# Designing a minibinder for an Aurantimonas endonuclease-like protein

The target is a PD-(D/E)XK endonuclease-like domain-containing protein from Aurantimonas coralicida, possibly just one domain of it.

Target sequence: MTHFLFSEADHRYVMMPGSRRVPSVTQVLDMVGMSPDLSHLPIYYRERGRAIHSAMAFHLHGTLDESTLDERIVPFIDNGRRWLDNIAAVPLVVEHRWVHTELEYGGTLDLFCDSSLGPLLIDWKSTFHDPSYDVQVAGGYEPLLFNAARAGAVAVDPEQVAAARIAVVTLKQPMGKTHWCGRHGRGGVAHADTFRSALNVVRWRTEHKRGEG

Starting binder, 65 residues: DLEKARKLSLKLMEEAAQGLDELGDQAYDLWTDVMDIFNNPDSTDEEKEEIIKRVEKFEKKVEKS

Computed backbone of the complex, before any changes:
Amino acid sequence: MTHFLFSEADHRYVMMPGSRRVPSVTQVLDMVGMSPDLSHLPIYYRERGRAIHSAMAFHLHGTLDESTLDERIVPFIDNGRRWLDNIAAVPLVVEHRWVHTELEYGGTLDLFCDSSLGPLLIDWKSTFHDPSYDVQVAGGYEPLLFNAARAGAVAVDPEQVAAARIAVVTLKQPMGKTHWCGRHGRGGVAHADTFRSALNVVRWRTEHKRGEG
Amino acid sequence: DLEKARKLSLKLMEEAAQGLDELGDQAYDLWTDVMDIFNNPDSTDEEKEEIIKRVEKFEKKVEKS
């Protein structure tokens, strides 16, 4: 039976049987230079971003303990909650890990929800949008969710996923700020084509990599 | 202008972030606000003008430090 394992410590997806490691959406894009270069920043800012992301997931699961929140991330979480309230969001899929059964790459989806705007696929970012995030979310995460729905791994129909608009939401701005991925929040074939091209490059490099890595 | 502001805010952030202090935090916050305006096709001329002014003001603040 085909399934996958995920190592949180190493951020690794491994397909079973056969123990084949597969890249994540973010690893694919990082390896081809299609992500913001934040390597020179103090690690604090990346850790804050991860804490914000985790807190939003806990909130959506109904398990957020507000007494444990770092004071410095509270404004971001408040903005995210206001954003969700403004669109009357109803979470359908939250923080879901999957490996695309055909394309063989992994990822963790932030939020797929129903709303006053219809179905939405959402990815949280703490501070700003980058054009590469269109490829990350519309190119990587949307096909991942569609594949999961077709496989019956999530309780949503593939047609709901296909109908959804796709956005990045930045949490620094008051009330949160929506950045639609592609025209009117429709992912567009170009982003998926771009992601698949990046995936092909990453696979070629991995197969021909020499030395210890 | 907006492009000059983007480049300047990045330079100021990279220089100030080494200190890991309040000035560094302010530089990082400014840079992320600039990037949000720069990367958003729906940014208005008013928003662009405001962020440019913020960068210029911050540059002068850093020079006095």

One side of the target's site includes Leu38, His40, Leu41, Pro42, Tyr44 and Tyr45. The other includes the loop around Phe128 and a polar group of Thr170, Lys172, Gln173, Lys177 and His179. The structures and binding effects described here may be plausible, but all are computed rather than measured.

## 1. What do L20Y, D25N and Y28A do together?

They bring a large predicted loss against the start, which remains the working design. Originally, binder Leu20 rests on target Pro42, Asp25 hydrogen-bonds to target Tyr45, and Tyr28 lies against target Leu41 and Tyr45. The variant cannot be placed reliably. Losing the Tyr28 ring is a plausible cause, though the substitutions cannot be separated.

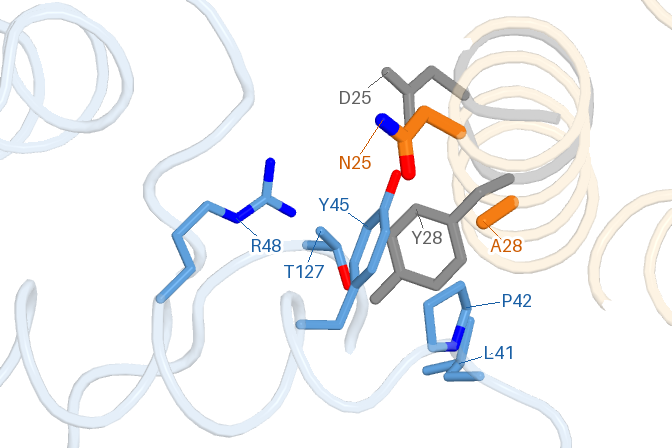
Y28A and D25N, with old side chains gray, new ones orange, and target residues including Leu41, Pro42 and Tyr45 blue. Each close-up shows one of several predicted models, with close polar atoms joined by dashes; some don't hold up in repeat predictions, and the text doesn't count them.

## 2. How does D25E fare?

This design is predicted to bind more tightly and becomes the working design. The longer acid in helix 2 gives up the hydrogen bond to target Tyr45 and only grazes it. Binder Leu20 gains contact with that tyrosine, while Ala17 loosens from target Pro42. The new leucine packing may outweigh the lost contacts.

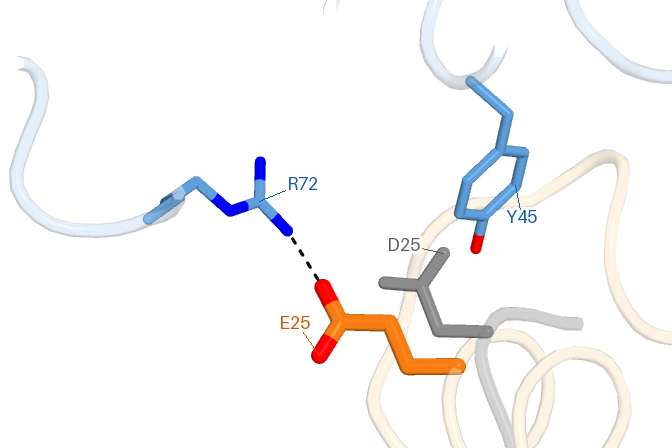
D25E with target Tyr45 and Arg72.

## 3. What comes of N40D?

Predicted binding is about unchanged, and the substitution is not kept. The binder's loop asparagine only brushes target Lys177 and His179, whereas aspartate forms a salt bridge with the first and rests against the second. The cost of taking water away from the charges may cancel the benefit.

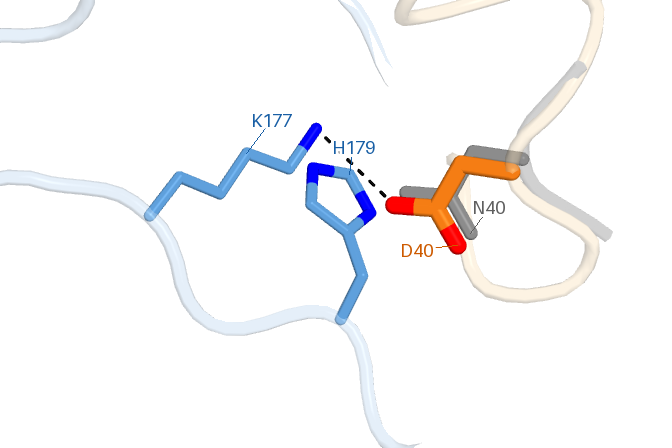
N40D with target Lys177 and His179.

## 4. What happens with L20D, G24A and D36E?

The design is expected to be a weaker binder and is set aside. Binder Leu20 had touched target Pro42, Tyr44 and Tyr45, and aspartate keeps none of these contacts. Ala24 adds a backbone hydrogen bond to target Tyr45. Position 36 trades its salt bridge with target Lys177 for contacts with target Phe128 and the His129 backbone. Elsewhere, binder Glu25 gains a salt bridge and Asp29 loses one. A charge facing a hydrophobic patch is a likely, but unisolated, cause.

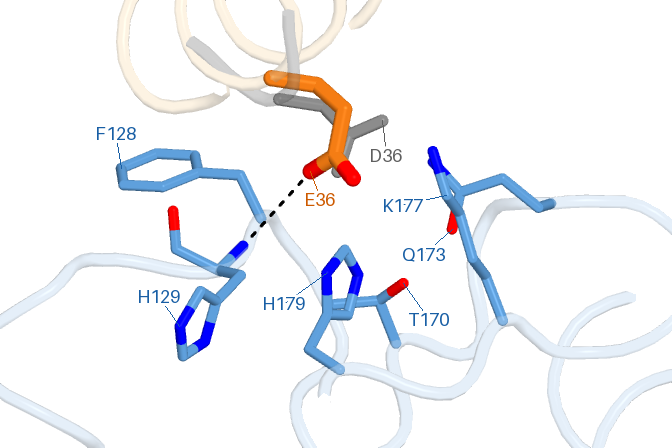
D36E with target residues including Phe128, His129 and Lys177.

## 5. What about L20V, Y28I and D33Q?

The predicted loss is large, so none is kept. No dependable bound arrangement emerges. Two binder side chains that cover the patch around target Tyr45 shrink, and position 33 loses the charge that paired with target Lys172. Any of these could contribute.

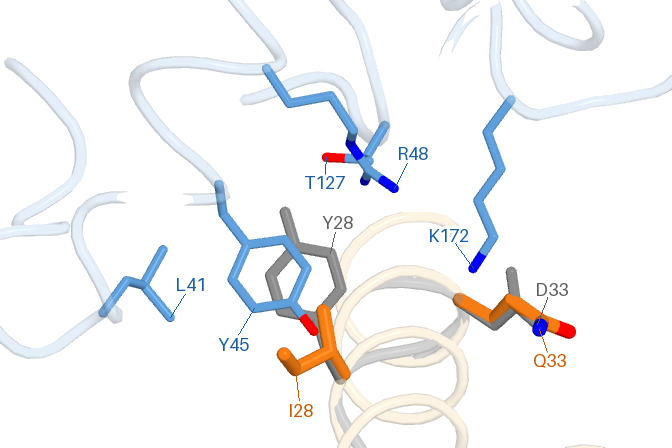
Y28I and D33Q laid onto the earlier pose, with target residues including Leu41, Tyr45 and Lys172.

## 6. What does T32Q do?

It is predicted to bind far more weakly and is dropped. Binder Thr32, in helix 2, fits against target Thr127 and Phe128 and hydrogen-bonds to target Lys172. With glutamine, the binder's placement becomes uncertain, suggesting that a long polar side chain does not fit here.

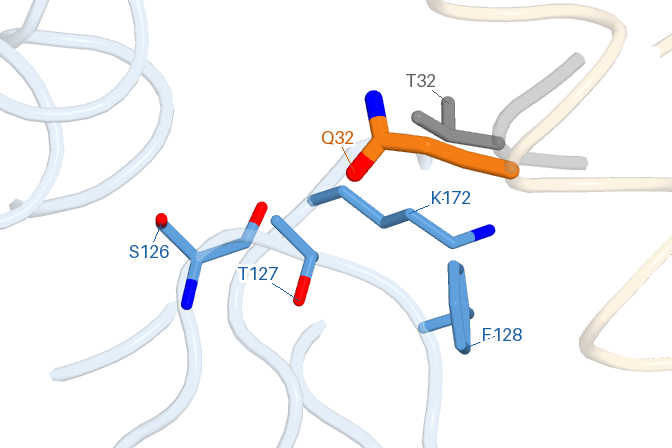
T32Q with target Ser126, Thr127, Phe128 and Lys172.

## 7. How does D33S compare?

A weaker binder is expected, so Asp33 stays. Serine replaces the salt bridge to target Lys172 with a hydrogen bond, and contacts around target His129 shift. The lysine appears to prefer a negatively charged partner.

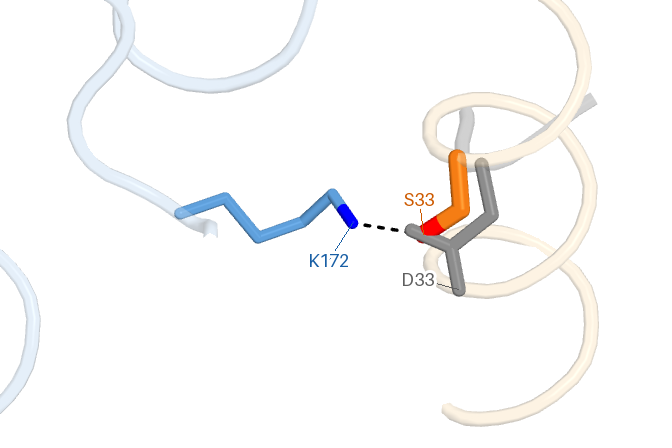
D33S with target Lys172.

## 8. What follows from A17T?

The result is a predicted loss, and the working design stands. Binder Ala17, in helix 1, just reaches target Pro42. Threonine makes no lasting contact, and binder Leu20 comes off target Tyr45. A hydroxyl may be poorly suited to this largely nonpolar spot.

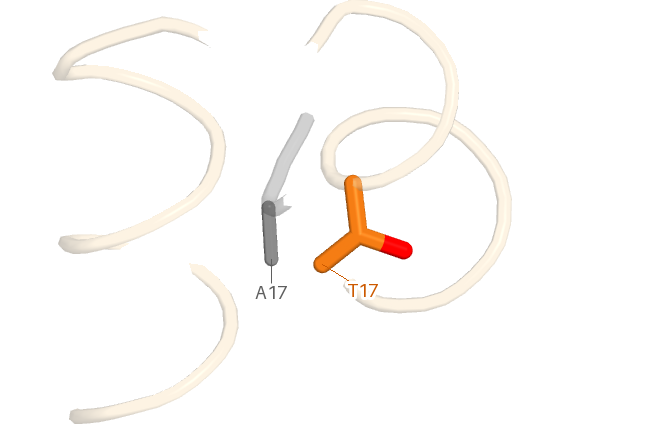
A17T, with no target residue close enough to draw.

## 9. How do G24W, Y28L and N40E act together?

This design is expected to be a much weaker binder and is discarded. It cannot be positioned with confidence, so its new contacts are unknown. Tryptophan may crowd target Tyr45, which glycine only skimmed, and leucine may not replace the packing of binder Tyr28. The role of Glu40 is unresolved.

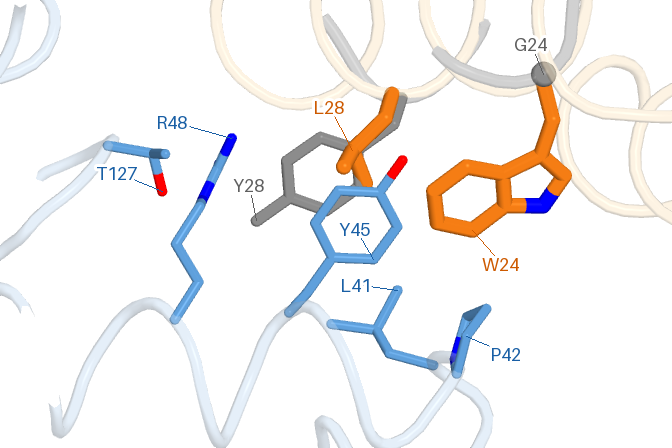
Y28L and G24W laid onto the earlier pose, with target residues including Leu41, Pro42 and Tyr45.

## 10. What does Y28K do alone?

It gives a large predicted loss, and tyrosine stays. The ring had covered target Leu41 and Tyr45, and with a flexible, charged lysine the binder has no convincing placement. Alanine, isoleucine and leucine here also accompanied large predicted losses, which suggests a need for the aromatic ring, although only lysine is tested alone.

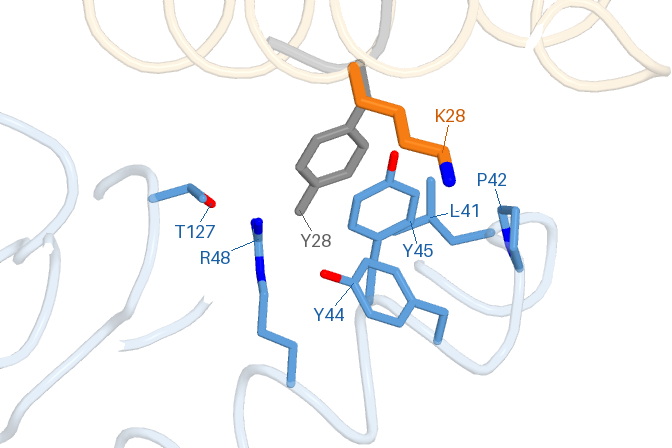
Y28K laid onto the earlier pose, with target residues including Leu41 and Tyr45.

## 11. What happens with T32V, D36E and N40D?

Together they give a predicted gain, and all three enter the working design. Val32, similar in size to threonine, keeps the contacts with target Thr127 and Phe128 and now leans on target Lys172 without hydrogen bonding. Glu36 leaves target Lys177 to hydrogen-bond with target Thr170, His179 and the His129 backbone, while Asp40 takes over the salt bridge to that lysine. Binder Asp33 adds a hydrogen bond to target Gln173, and Asp29 loses its polar links to target Lys172.

N40D was neutral alone, and D36E appeared in a design predicted to be weaker. The two acids may complement each other, but no single substitution can be credited.

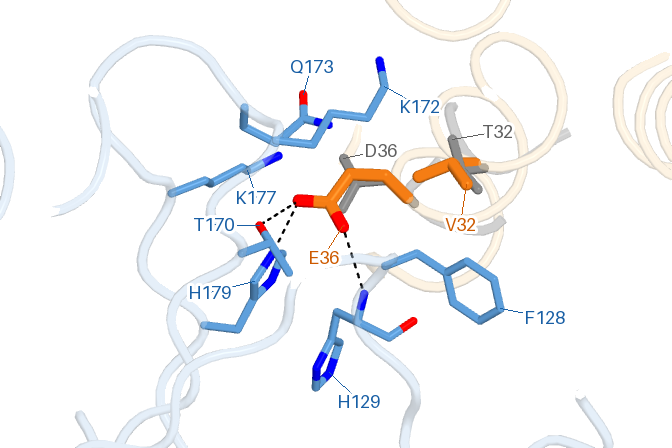
D36E and T32V with target residues including Phe128, His129, Thr170, Lys172 and His179.

## 12. How does F38Y fare?

It is predicted to bind about equally well and is not adopted. Neither ring at this helix 2 position makes sustained contact with the target, which probably explains why the added hydroxyl matters little.

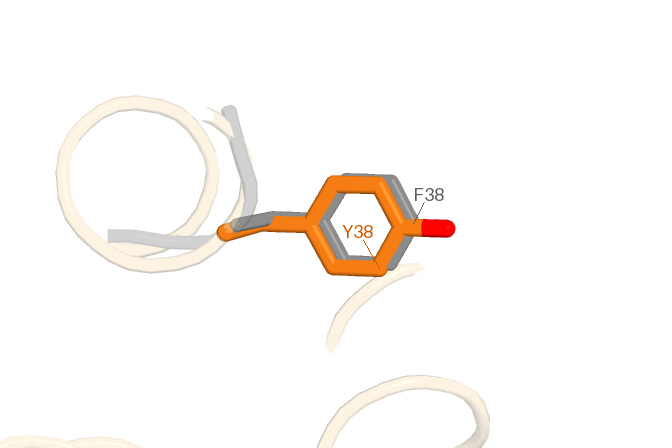
F38Y, with no target residue close enough to draw.

## 13. What comes of A17V, E50K and K57E?

The design is expected to be a stronger binder, and all three are carried forward. Binder Val17 sits against target Pro42 and Tyr45, which alanine scarcely reached. Valine resembles threonine in shape, so the contrast with A17T suggests that nonpolar character matters. Positions 50 and 57, in binder helix 3, make no steady contact with the target before or after, though their charges could act indirectly.

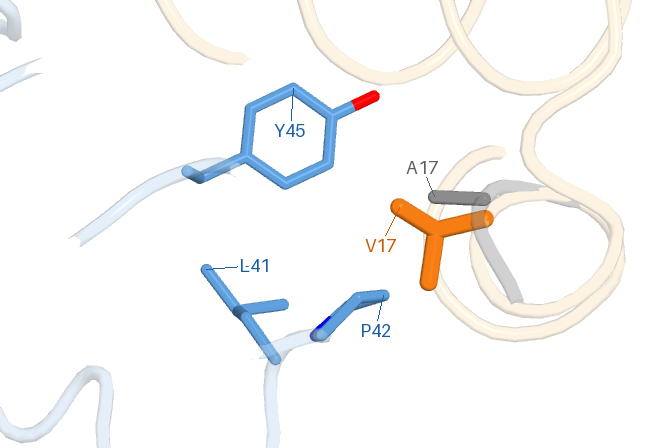
A17V with target Leu41, Pro42 and Tyr45.

## 14. What does Q18N do?

Predicted binding hardly moves, and Gln18 stays. This helix 1 glutamine hydrogen-bonds to the backbone of target His40 and touches target Pro42. The shorter asparagine keeps only a glancing contact with the proline, so the contacts do not explain the even result.

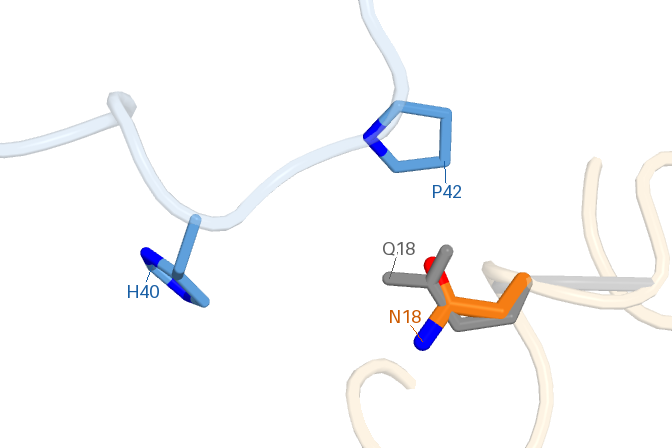
Q18N with target His40 and Pro42.

## 15. What about V17A, Q18E and M35V?

This design is predicted to bind much more weakly and is set aside. Ala17 gives up most of the packing on target Pro42 and Tyr45, Glu18 disengages, and binder Glu14 loses its hydrogen bond to target His40. Val35 still touches target Phe128, as methionine did. A loosened helix 1 is a reasonable explanation, but M35V may also contribute.

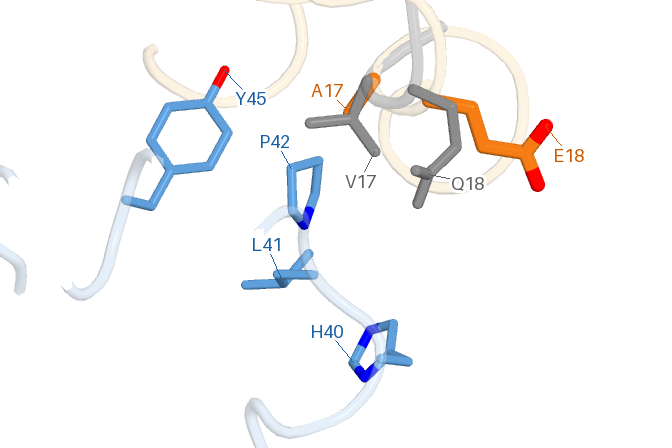
V17A and Q18E with target His40, Leu41, Pro42 and Tyr45.

## 16. How does E36Q compare?

The predicted loss is large, and Glu36 stays. Glutamine keeps the hydrogen bonds to target His129, Thr170 and His179, but its packing moves from target Thr170 and Gln173 to Phe128. Binder Asp33 loses its bond to target Gln173, and Asp40 comes off target His179. The negative charge may help organize this network, although the contact changes look modest for so large an effect.

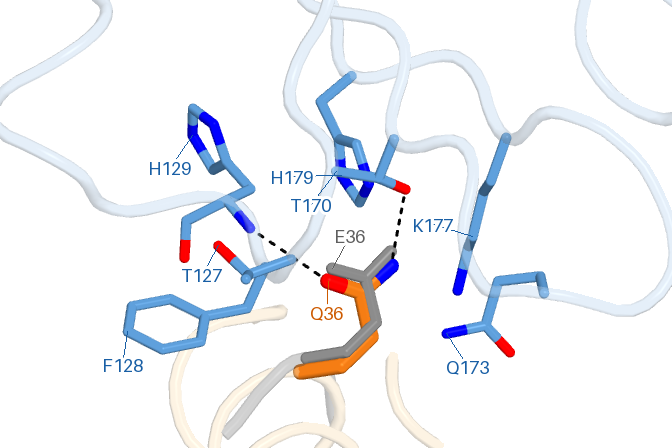
E36Q with target residues including Phe128, His129, Thr170, Gln173 and His179.

## Which design comes out best?

Design 13 does, and it is expected to be a far stronger binder than the start. It carries A17V, D25E, T32V, D36E, N40D, E50K and K57E, and its interface is modelled with confidence.

Final sequence: DLEKARKLSLKLMEEAVQGLDELGEQAYDLWVDVMEIFNDPDSTDEEKEKIIKRVEEFEKKVEKS

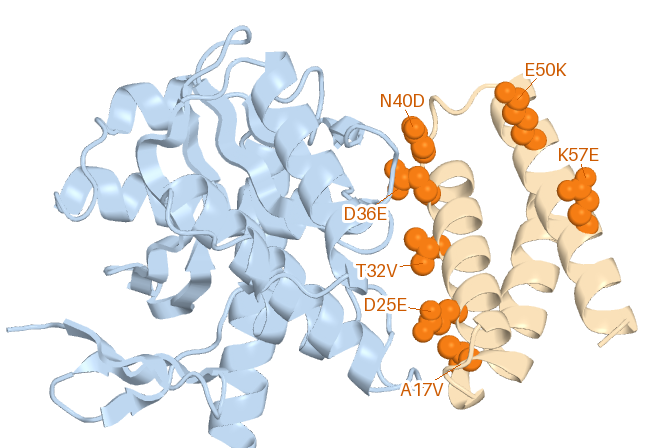
The final complex, with the target pale blue, the binder pale orange and side chains that differ from the start as orange spheres.

## What does this target want from a binder?

The predictions favor hydrophobic cover for target Leu41, Pro42, Tyr44 and Tyr45, supplied by binder Tyr28 together with Val17 and Leu20. Around target Phe128, they favor a compact branched residue at binder position 32, flanked by Trp31 and Met35, whose individual roles are untested. On the polar side they favor acids: binder Asp33 for target Lys172, Glu36 for target His129, Thr170 and His179, and, alongside Glu36, Asp40 for target Lys177.

They disfavor lysine at binder position 28, glutamine at 32, threonine at 17, and removing the charge at 33 or 36. Combined substitutions also argue, less directly, against replacing Leu20 or stripping away the helix 1 contacts.